The surface we are looking at is a patchwork of loops and helices, with exposed tyrosines, a leucine, a pair of neighboring glutamates and stretches of accessible backbone. It belongs to small ribosomal subunit protein uS8 from Wolbachia pipientis subsp. Culex pipiens, and a 75-residue minibinder covers it with two helices.

Here is the target: MSLSDGIGDFLTRIRNAQLAMHRETRVLFSKVNSSILKILKEEGYILNYEKQESDSIPSLVVQLKYYDKSPVINDIARVSKPGCRYYSKCKDISKAYNGLGIFIISTPKGVMTDYNARRLKVGGEVLCRVF

And here is the starting binder: GLSREERRQQEIKRLRNRIAGKGARVEAIRQRIADLEAEGAELHAEEIALKRERVQMLLDEIARVERMLAAAEAQ

Here is the predicted structure of the unmutated complex.
């Protein structure tokens, strides 16, 4: 994954770690990645995350969540990509998965779930989906 | 391909994993609600209400999938 798609790299690392049944994984630090992890924790998809400072490249350590050897994150995928951005009004996303999954959206009011974006009546760039 | 019984067992496993995953999310969101209430329920009232709505949606889906699982197990 190139440096220009830091979210894509982040999502791939989570998927790979879950396939390997790891308790945790490291991803590169960015404000966006940190914001996505905050949402994942609050929505119950991961146990926790912590920023790890070092003299090299800052990272985020993600503690993954499983039940009976099955990952809680069933699917996590990039939606808006470099070179093919996807923007949506909050209402247009609401019917996917009947609200049981989430879209994570970058809005003028911050990075948030599709549900929160709809509540606040803001639209934005749909970064990824989680189910 | 897979036999009818093998497809049935795969479906049962899928349904169980969906229930467990949603249950784990409910538990985490309830813990977050409790944390927000401890900080100040009136201060966080709107966020708590949104999270309670999410919990109810997940509980409704769990009930729906539990009915599907019971039907699949009874075959």
């Amino acid at each position: 994954m190139s440096l220009s798609d830091g979210i894509g790299d982040f999502l791939t690392r989570i998927r790979n770690a879950q396939l390997a049944m790891h308790r945790e994984t490291r991803v590169l630090f960015s404000k966006v990645n940190s914001s996505i992890l905050k949402i994942l924790k609050e929505e119950g998809y991961i146990l926790n995350y912590e920023k790890q400072e070092s003299d090299s490249i800052p990272s985020l350590v993600v503690q993954l969540k499983y039940y009976d050897k099955s990952p809680v994150i069933n699917d996590i995928a990039r939606v808006s990509k470099p070179g093919c951005r996807y923007y949506s009004k909050c209402k247009d996303i609401s019917k996917a998965y009947n609200g049981l999954g989430i879209f994570i959206i970058s809005t003028p009011k911050g990075v948030m779930t599709d549900y929160n974006a709809r509540r606040l009546k803001v639209g934005g760039e749909v970064l990824c989906r989680v189910f | 391909g897979l036999s009818r019984e093998e497809r049935r067992q795969q479906e049962i496993k899928r349904l169980r994993n969906r229930i467990a995953g949603k249950g784990a999310r409910v538990e985490a969101i309830r813990q977050r609600i409790a944390d927000l209430e401890a900080e100040g329920a009136e201060l966080h009232a709107e966020e708590i209400a949104l999270k309670r709505e999410r919990v109810q949606m997940l509980l409704d889906e769990i009930a729906r999938v539990e009915r599907m699982l019971a039907a699949a197990e009874a075959q």

Every structure and effect here is computed, by comparing predicted interfaces, and none is measured. Each step makes one or two swaps in the parent, meaning the best design so far.

## Step 1: Position 24

We begin in the binder's first helix with Ala24→Leu, and predicted affinity increases. The alanine only grazes the target's Lys65, whereas leucine reaches the target's Tyr67 and rests against it. A larger nonpolar side chain probably helps by covering part of that aromatic ring. Leu24 joins the parent.

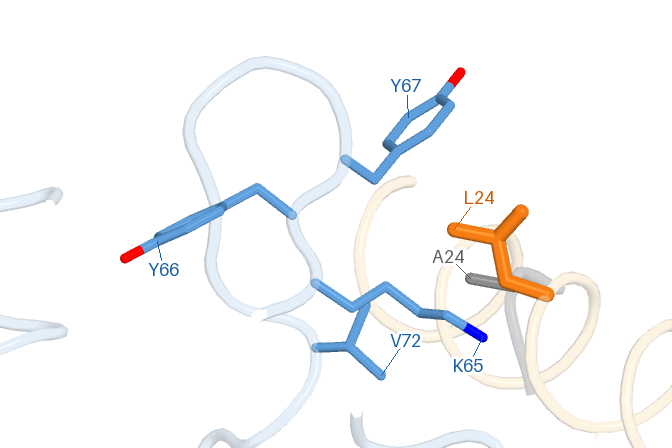
Ala24→Leu, with the old side chain in gray, the new one in orange, and target residues Lys65, Tyr66, Tyr67 and Val72 in blue. The close-ups each come from a single predicted structure, whose polar contacts are dashed; only those that persist from model to model count as bonds in the text.

## Step 2: Positions 20 and 54

Ala20→Met + Arg54→Met is computed to be unfavorable. Residue 20 lies against the target's Tyr67 either way. In the second helix, Arg54 forms a salt bridge with target Glu43 and hydrogen bonds to the backbone of Gly99 and Gly101; methionine trades these for contact with target Tyr115. That looks costly, but either swap could be responsible, and we keep neither.

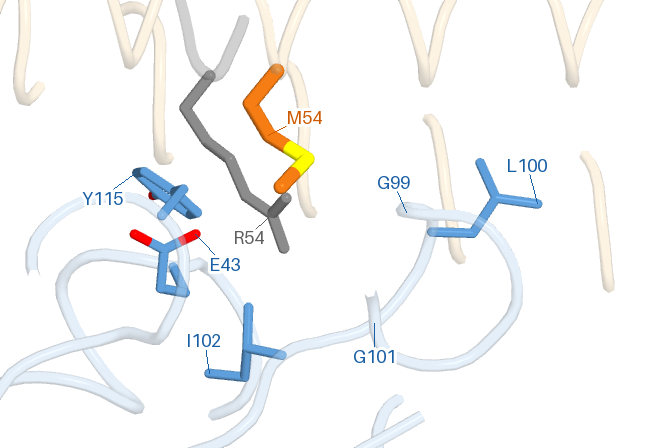
Arg54→Met among target residues including Glu43, Gly99, Gly101 and Tyr115.

## Step 3: Positions 25 and 54

With Arg25→His + Arg54→His, predicted affinity decreases sharply. In the parent, both arginines pair with the target's Glu43 and hydrogen bond to target backbone. Histidine is shorter and mostly uncharged, so it may be unable to fill these roles. The variant cannot be placed reliably on the target, leaving no new contacts to inspect. The parent stands.

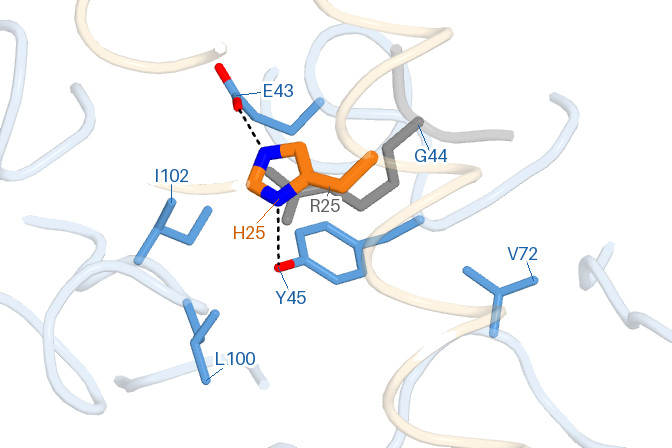
Arg25→His, shown with the target's Glu43, Gly44, Tyr45 and Leu100.

## Step 4: Position 25

Arg25→Gln, on its own, increases predicted affinity. Glutamine keeps the hydrogen bond to the backbone of target Glu43 and still lies over Gly44 and Tyr45. It gives up the salt bridge and the bonds to Tyr45 and the Leu100 backbone, while binder Asn17 loses its bond to target Ser70. Those losses hardly explain a gain, though a bulky charged group may be expensive to bury here. Gln25 goes forward.

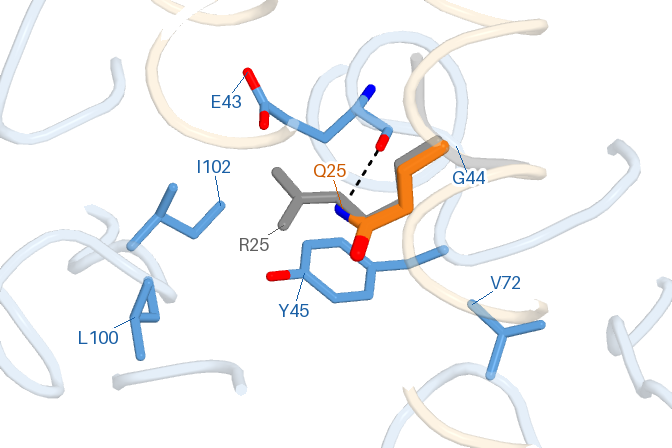
Arg25→Gln beside target residues Glu43, Gly44, Tyr45 and Leu100.

## Step 5: Position 20

Ala20→Gly is computed to be favorable, and we keep it. Removing the methyl group leaves only a faint touch on the target's Tyr67, and binder Arg54 loses its hydrogen bond to the backbone of target Gly99. Glycine usually destabilizes a helix, so the benefit is not obvious. Perhaps the extra room lets the helix settle more comfortably beside the ring.

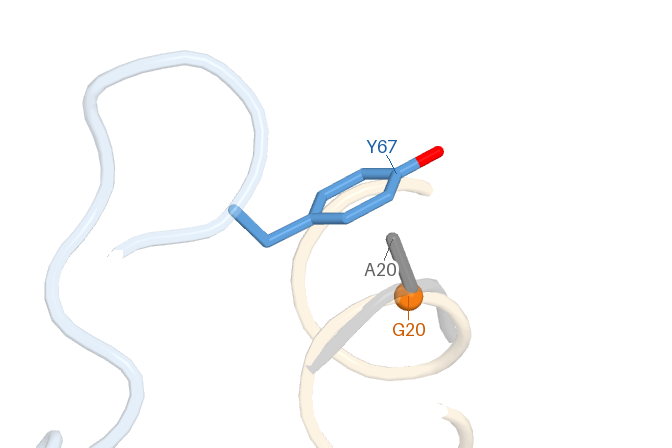
Ala20→Gly next to the target's Tyr67.

## Step 6: Position 18

Predicted affinity increases with Arg18→Ile. Both side chains reach from the first helix to the target's Phe131, so the partner is unchanged. The likely difference is chemical: isoleucine offers the phenyl ring a compact hydrocarbon surface, without arginine's charge or flexibility. The parent now carries Ile18.

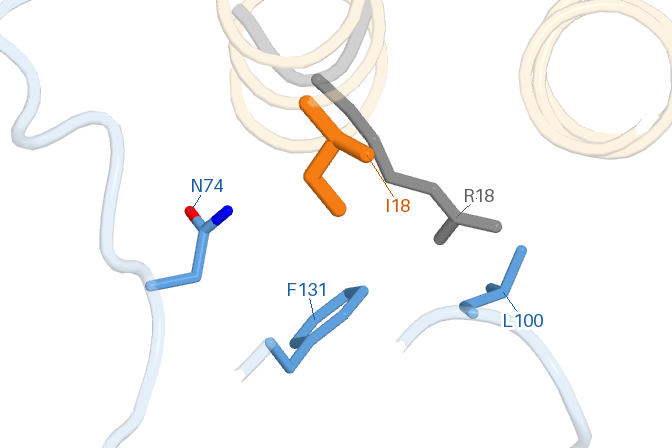
Arg18→Ile with target residues Asn74, Leu100 and Phe131.

## Step 7: Position 53

Glu53→Asp leaves predicted affinity about where it was. This second-helix glutamate just brushes the target's Arg119, and the shorter aspartate makes no lasting contact. So marginal an interaction apparently contributes little, and we stay with Glu53.

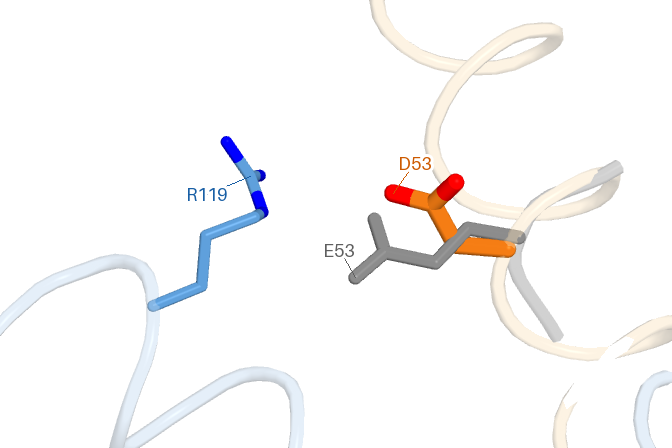
Glu53→Asp and the target's Arg119.

## Step 8: Positions 17 and 57

Asn17→His + Met57→Trp is computed to be roughly neutral. Histidine keeps asparagine's contact with target Ser70, adds Tyr67, and hydrogen bonds to Asn74 and the Pro71 backbone. Residue 57 leaves target Tyr115 for Lys95, Gly99 and a bond to the Asn98 backbone.

Elsewhere, binder Lys22 bonds to target Tyr45, and binder Arg32 meets target Glu42 but also approaches the like-charged Lys38. Gains and costs may cancel in this busier interface. Neither swap is kept.

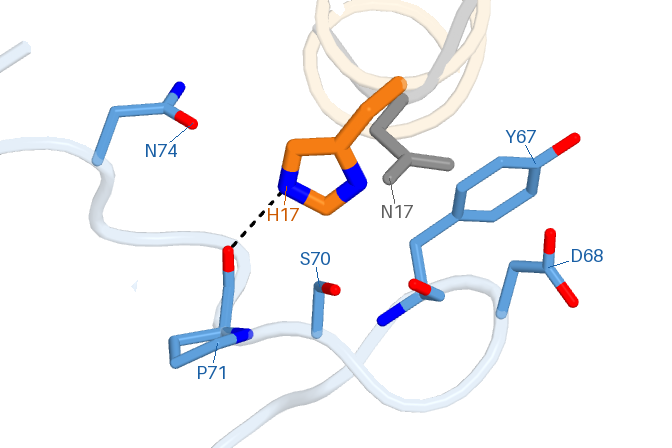
Asn17→His amid the target's Tyr67, Ser70, Pro71 and Asn74.

## Step 9: Positions 25 and 32

Now we take Gln25→Met + Arg32→Gln, and predicted affinity increases. Methionine lets go of target Glu43 but stays against Gly44, Tyr45 and Val72, a patch that should suit a flexible nonpolar chain. Farther along the first helix, Arg32 had no stable partner, while glutamine leans on target Glu42 and hydrogen bonds to its backbone. We cannot divide the credit, and both swaps enter the parent.

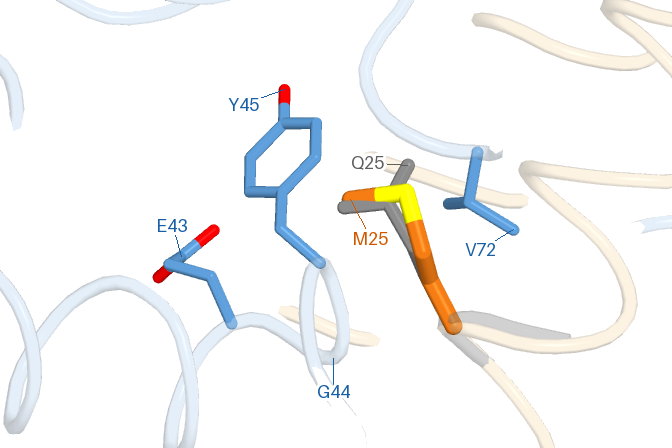
Gln25→Met with target residues Glu43, Gly44, Tyr45 and Val72.

## Step 10: Positions 50 and 68

Leu50→Phe + Met68→Gly makes no appreciable difference to predicted affinity. Leucine already rests on the target's Arg119, and phenylalanine extends that contact to Tyr115 and Asn116. Residue 68 has no persistent target contact in either form. The added packing may be worth little, or glycine may offset it by loosening the second helix. We keep the parent.

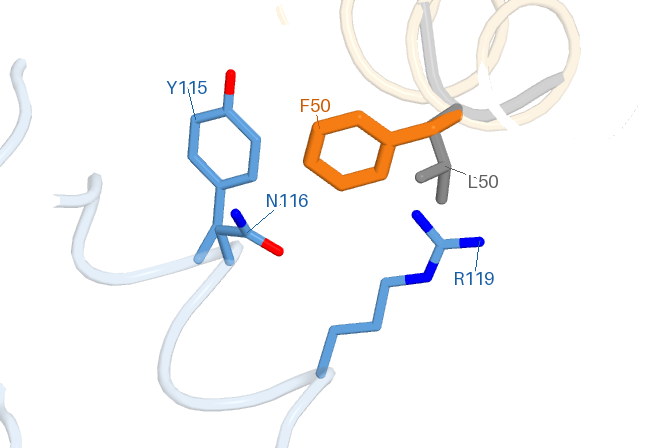
Leu50→Phe beside the target's Tyr115, Asn116 and Arg119.

## Step 11: Position 61

The charge reversal Glu61→Arg is computed to be unfavorable. Both side chains lie against target Leu100, and arginine even adds hydrogen bonds to the backbone of Gly99 and Gly101. The contacts do not account for the decline, a reminder that extra modelled hydrogen bonds guarantee nothing. Glu61 stays.

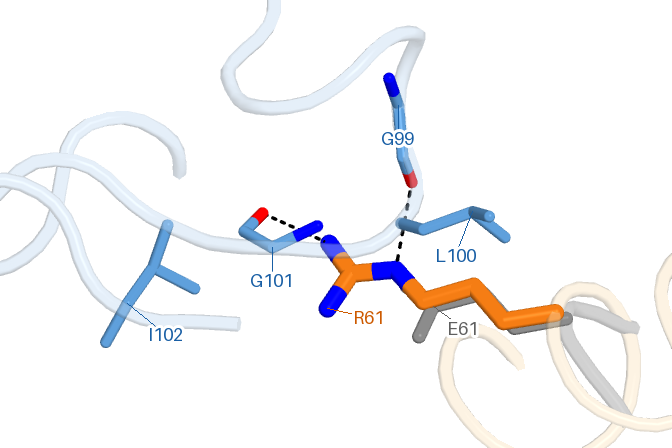
Glu61→Arg alongside target residues Gly99, Leu100, Gly101 and Ile102.

## Step 12: Position 32

After Gln32→Asp, predicted affinity is essentially unchanged. Aspartate loses the backbone hydrogen bond and scarcely reaches target Glu42, and binder Ile29 comes away from target Glu43. Glutamine's contacts therefore seem dispensable, which hints, without proving it, that Met25 mattered more in step 9. The parent retains Gln32.

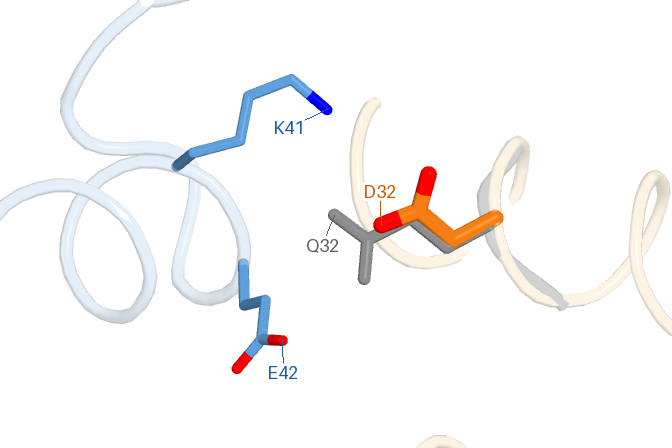
Gln32→Asp near the target's Lys41 and Glu42.

## Step 13: Position 20

Gly20→Leu decreases predicted affinity. Leucine makes fuller contact with target Tyr67, but its neighbors shift: binder Asn17 leaves target Ser70, binder Ile29 leaves target Glu43, and binder Leu24 exchanges its packing against target Lys65 for a backbone hydrogen bond. The added bulk plausibly nudges the first helix out of place, so glycine remains.

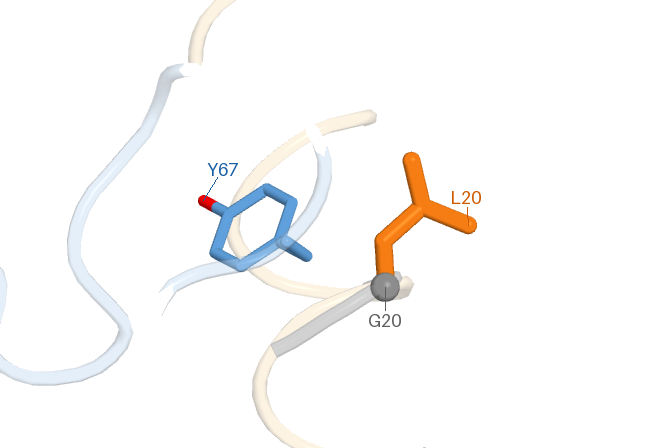
Gly20→Leu with the target's Tyr67.

## Step 14: Position 46

Glu46→Gln has little computed effect. The glutamate, early in the second helix, is only in glancing contact with target Arg119, and neutral glutamine has no regular partner. As at position 53, an acid's tenuous link to this arginine appears unimportant. The swap is set aside.

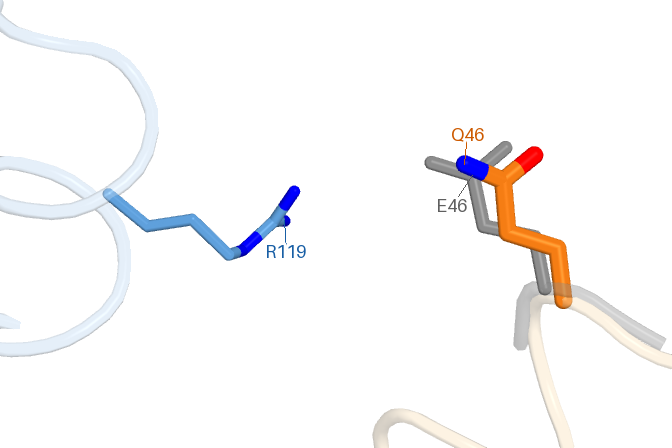
Glu46→Gln, shown with target Arg119.

## Step 15: Position 21

Gly21→Leu is computed to be strongly unfavorable. Glycine just skims the target's Tyr67 and Val72, and leucine presses against both. Meanwhile, binder residues Asn17, Met25 and Ile29 lose contact with target Ser70, Val72 and Glu43, respectively. Leucine seems to act as a wedge where the helix needs to lie close. We keep Gly21.

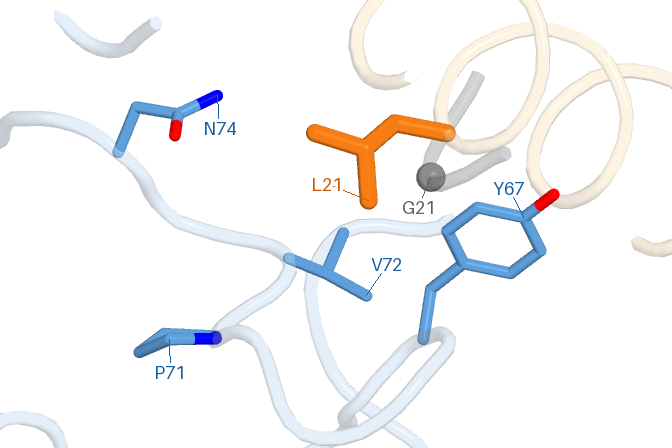
Gly21→Leu among target residues Tyr67, Pro71, Val72 and Asn74.

## Step 16: Positions 54 and 57

Arg54→Thr + Met57→Ile brings a large decrease in predicted affinity. Arginine lies against target Glu43 and Tyr115, making a salt bridge to the former and a hydrogen bond to the latter; threonine hardly reaches Glu43. Isoleucine preserves residue 57's contact with Tyr115.

Binder Lys22 also loses its bond to the backbone of target Leu100, and binder Val65 its packing there, although binder Glu61 gains a bond to the target's Gly101 backbone. Losing arginine is the likelier cause, but the pair does not isolate it. Both swaps are dropped.

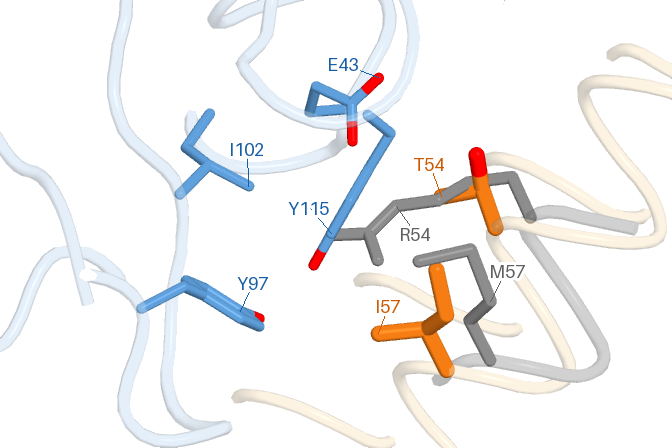
Arg54→Thr + Met57→Ile with the target's Glu43, Tyr97, Ile102 and Tyr115.

## Step 17: Position 24

Predicted affinity decreases with Leu24→Ile. Both isomers touch target Lys65 and Tyr67, so the partners offer no explanation. Isoleucine branches closer to the backbone, which may fit this surface, or the helix itself, less well. Leucine holds its place.

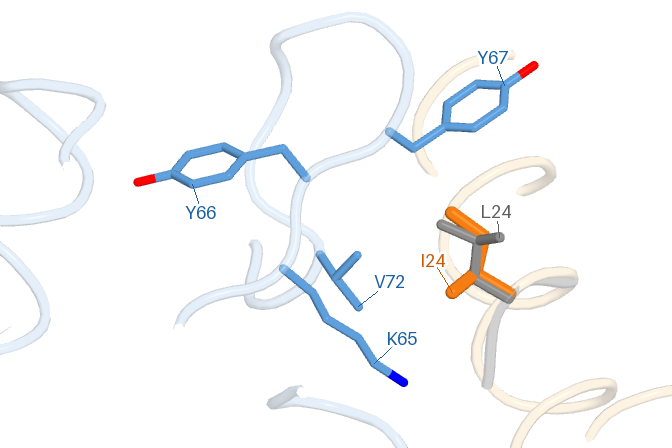
Leu24→Ile beside target residues Lys65, Tyr66, Tyr67 and Val72.

## Step 18: Position 20

Gly20→Tyr is computed to be unfavorable. The new ring meets target Tyr67, which glycine only brushed, and binder Asn17 gains packing and a backbone hydrogen bond there too. But Asn17 leaves target Ser70, and binder Leu24 leaves target Lys65. As with leucine, filling this space appears to disturb the neighbors, and the parent is unchanged.

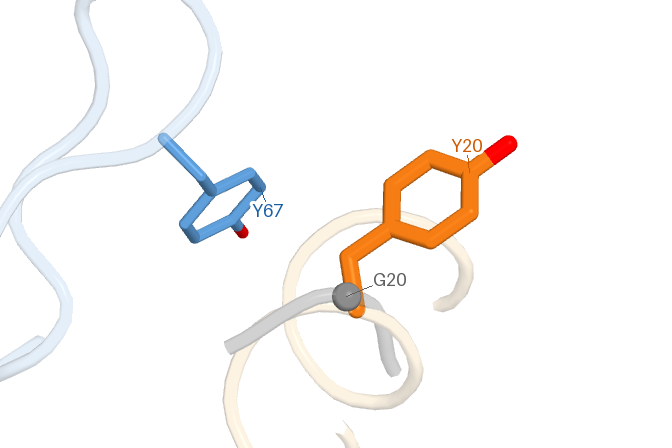
Gly20→Tyr next to target Tyr67.

## The resulting design

The best design overall carries Arg18→Ile + Ala20→Gly + Ala24→Leu + Arg25→Met + Arg32→Gln. Its predicted affinity is far higher than that of the start, and its interface is modelled with confidence.

Here is its sequence: GLSREERRQQEIKRLRNIIGGKGLMVEAIRQQIADLEAEGAELHAEEIALKRERVQMLLDEIARVERMLAAAEAQ

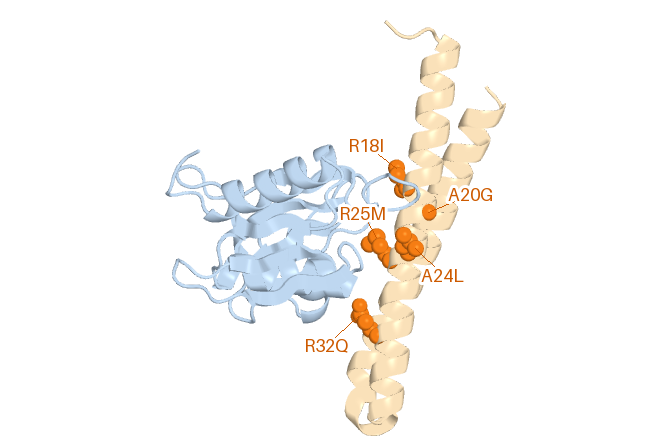
The whole final complex, with the target in pale blue, the binder in pale orange, and side chains that differ from the start as orange spheres.

So what does this target want? Along the binder's first helix, the predictions favor nonpolar side chains: Ile18 on target Phe131, Leu24 on Lys65 and Tyr67, and an uncharged residue at 25, methionine in the best design, over Gly44, Tyr45 and Val72. Between them, they favor glycine at 20 and 21, apparently to leave room for the target's Tyr67 and Val72.

On the second helix, they favor keeping a long, positive Arg54 against target Glu43 and Tyr115, although it is only ever replaced alongside another swap. Binder Leu50 and Met57 cover target Arg119 and Tyr115, while binder Lys22, Glu61, Arg64 and Val65 gather around target Leu100. Binder positions 32, 46 and 53 tolerate the modest polar swaps tried.

The predictions argue against bulk at 20 and especially 21, isoleucine at 24, and arginine at 18, 25 or 61. Above all, they favor side chains that fit without displacing their neighbors, even when a larger one would touch more of the target.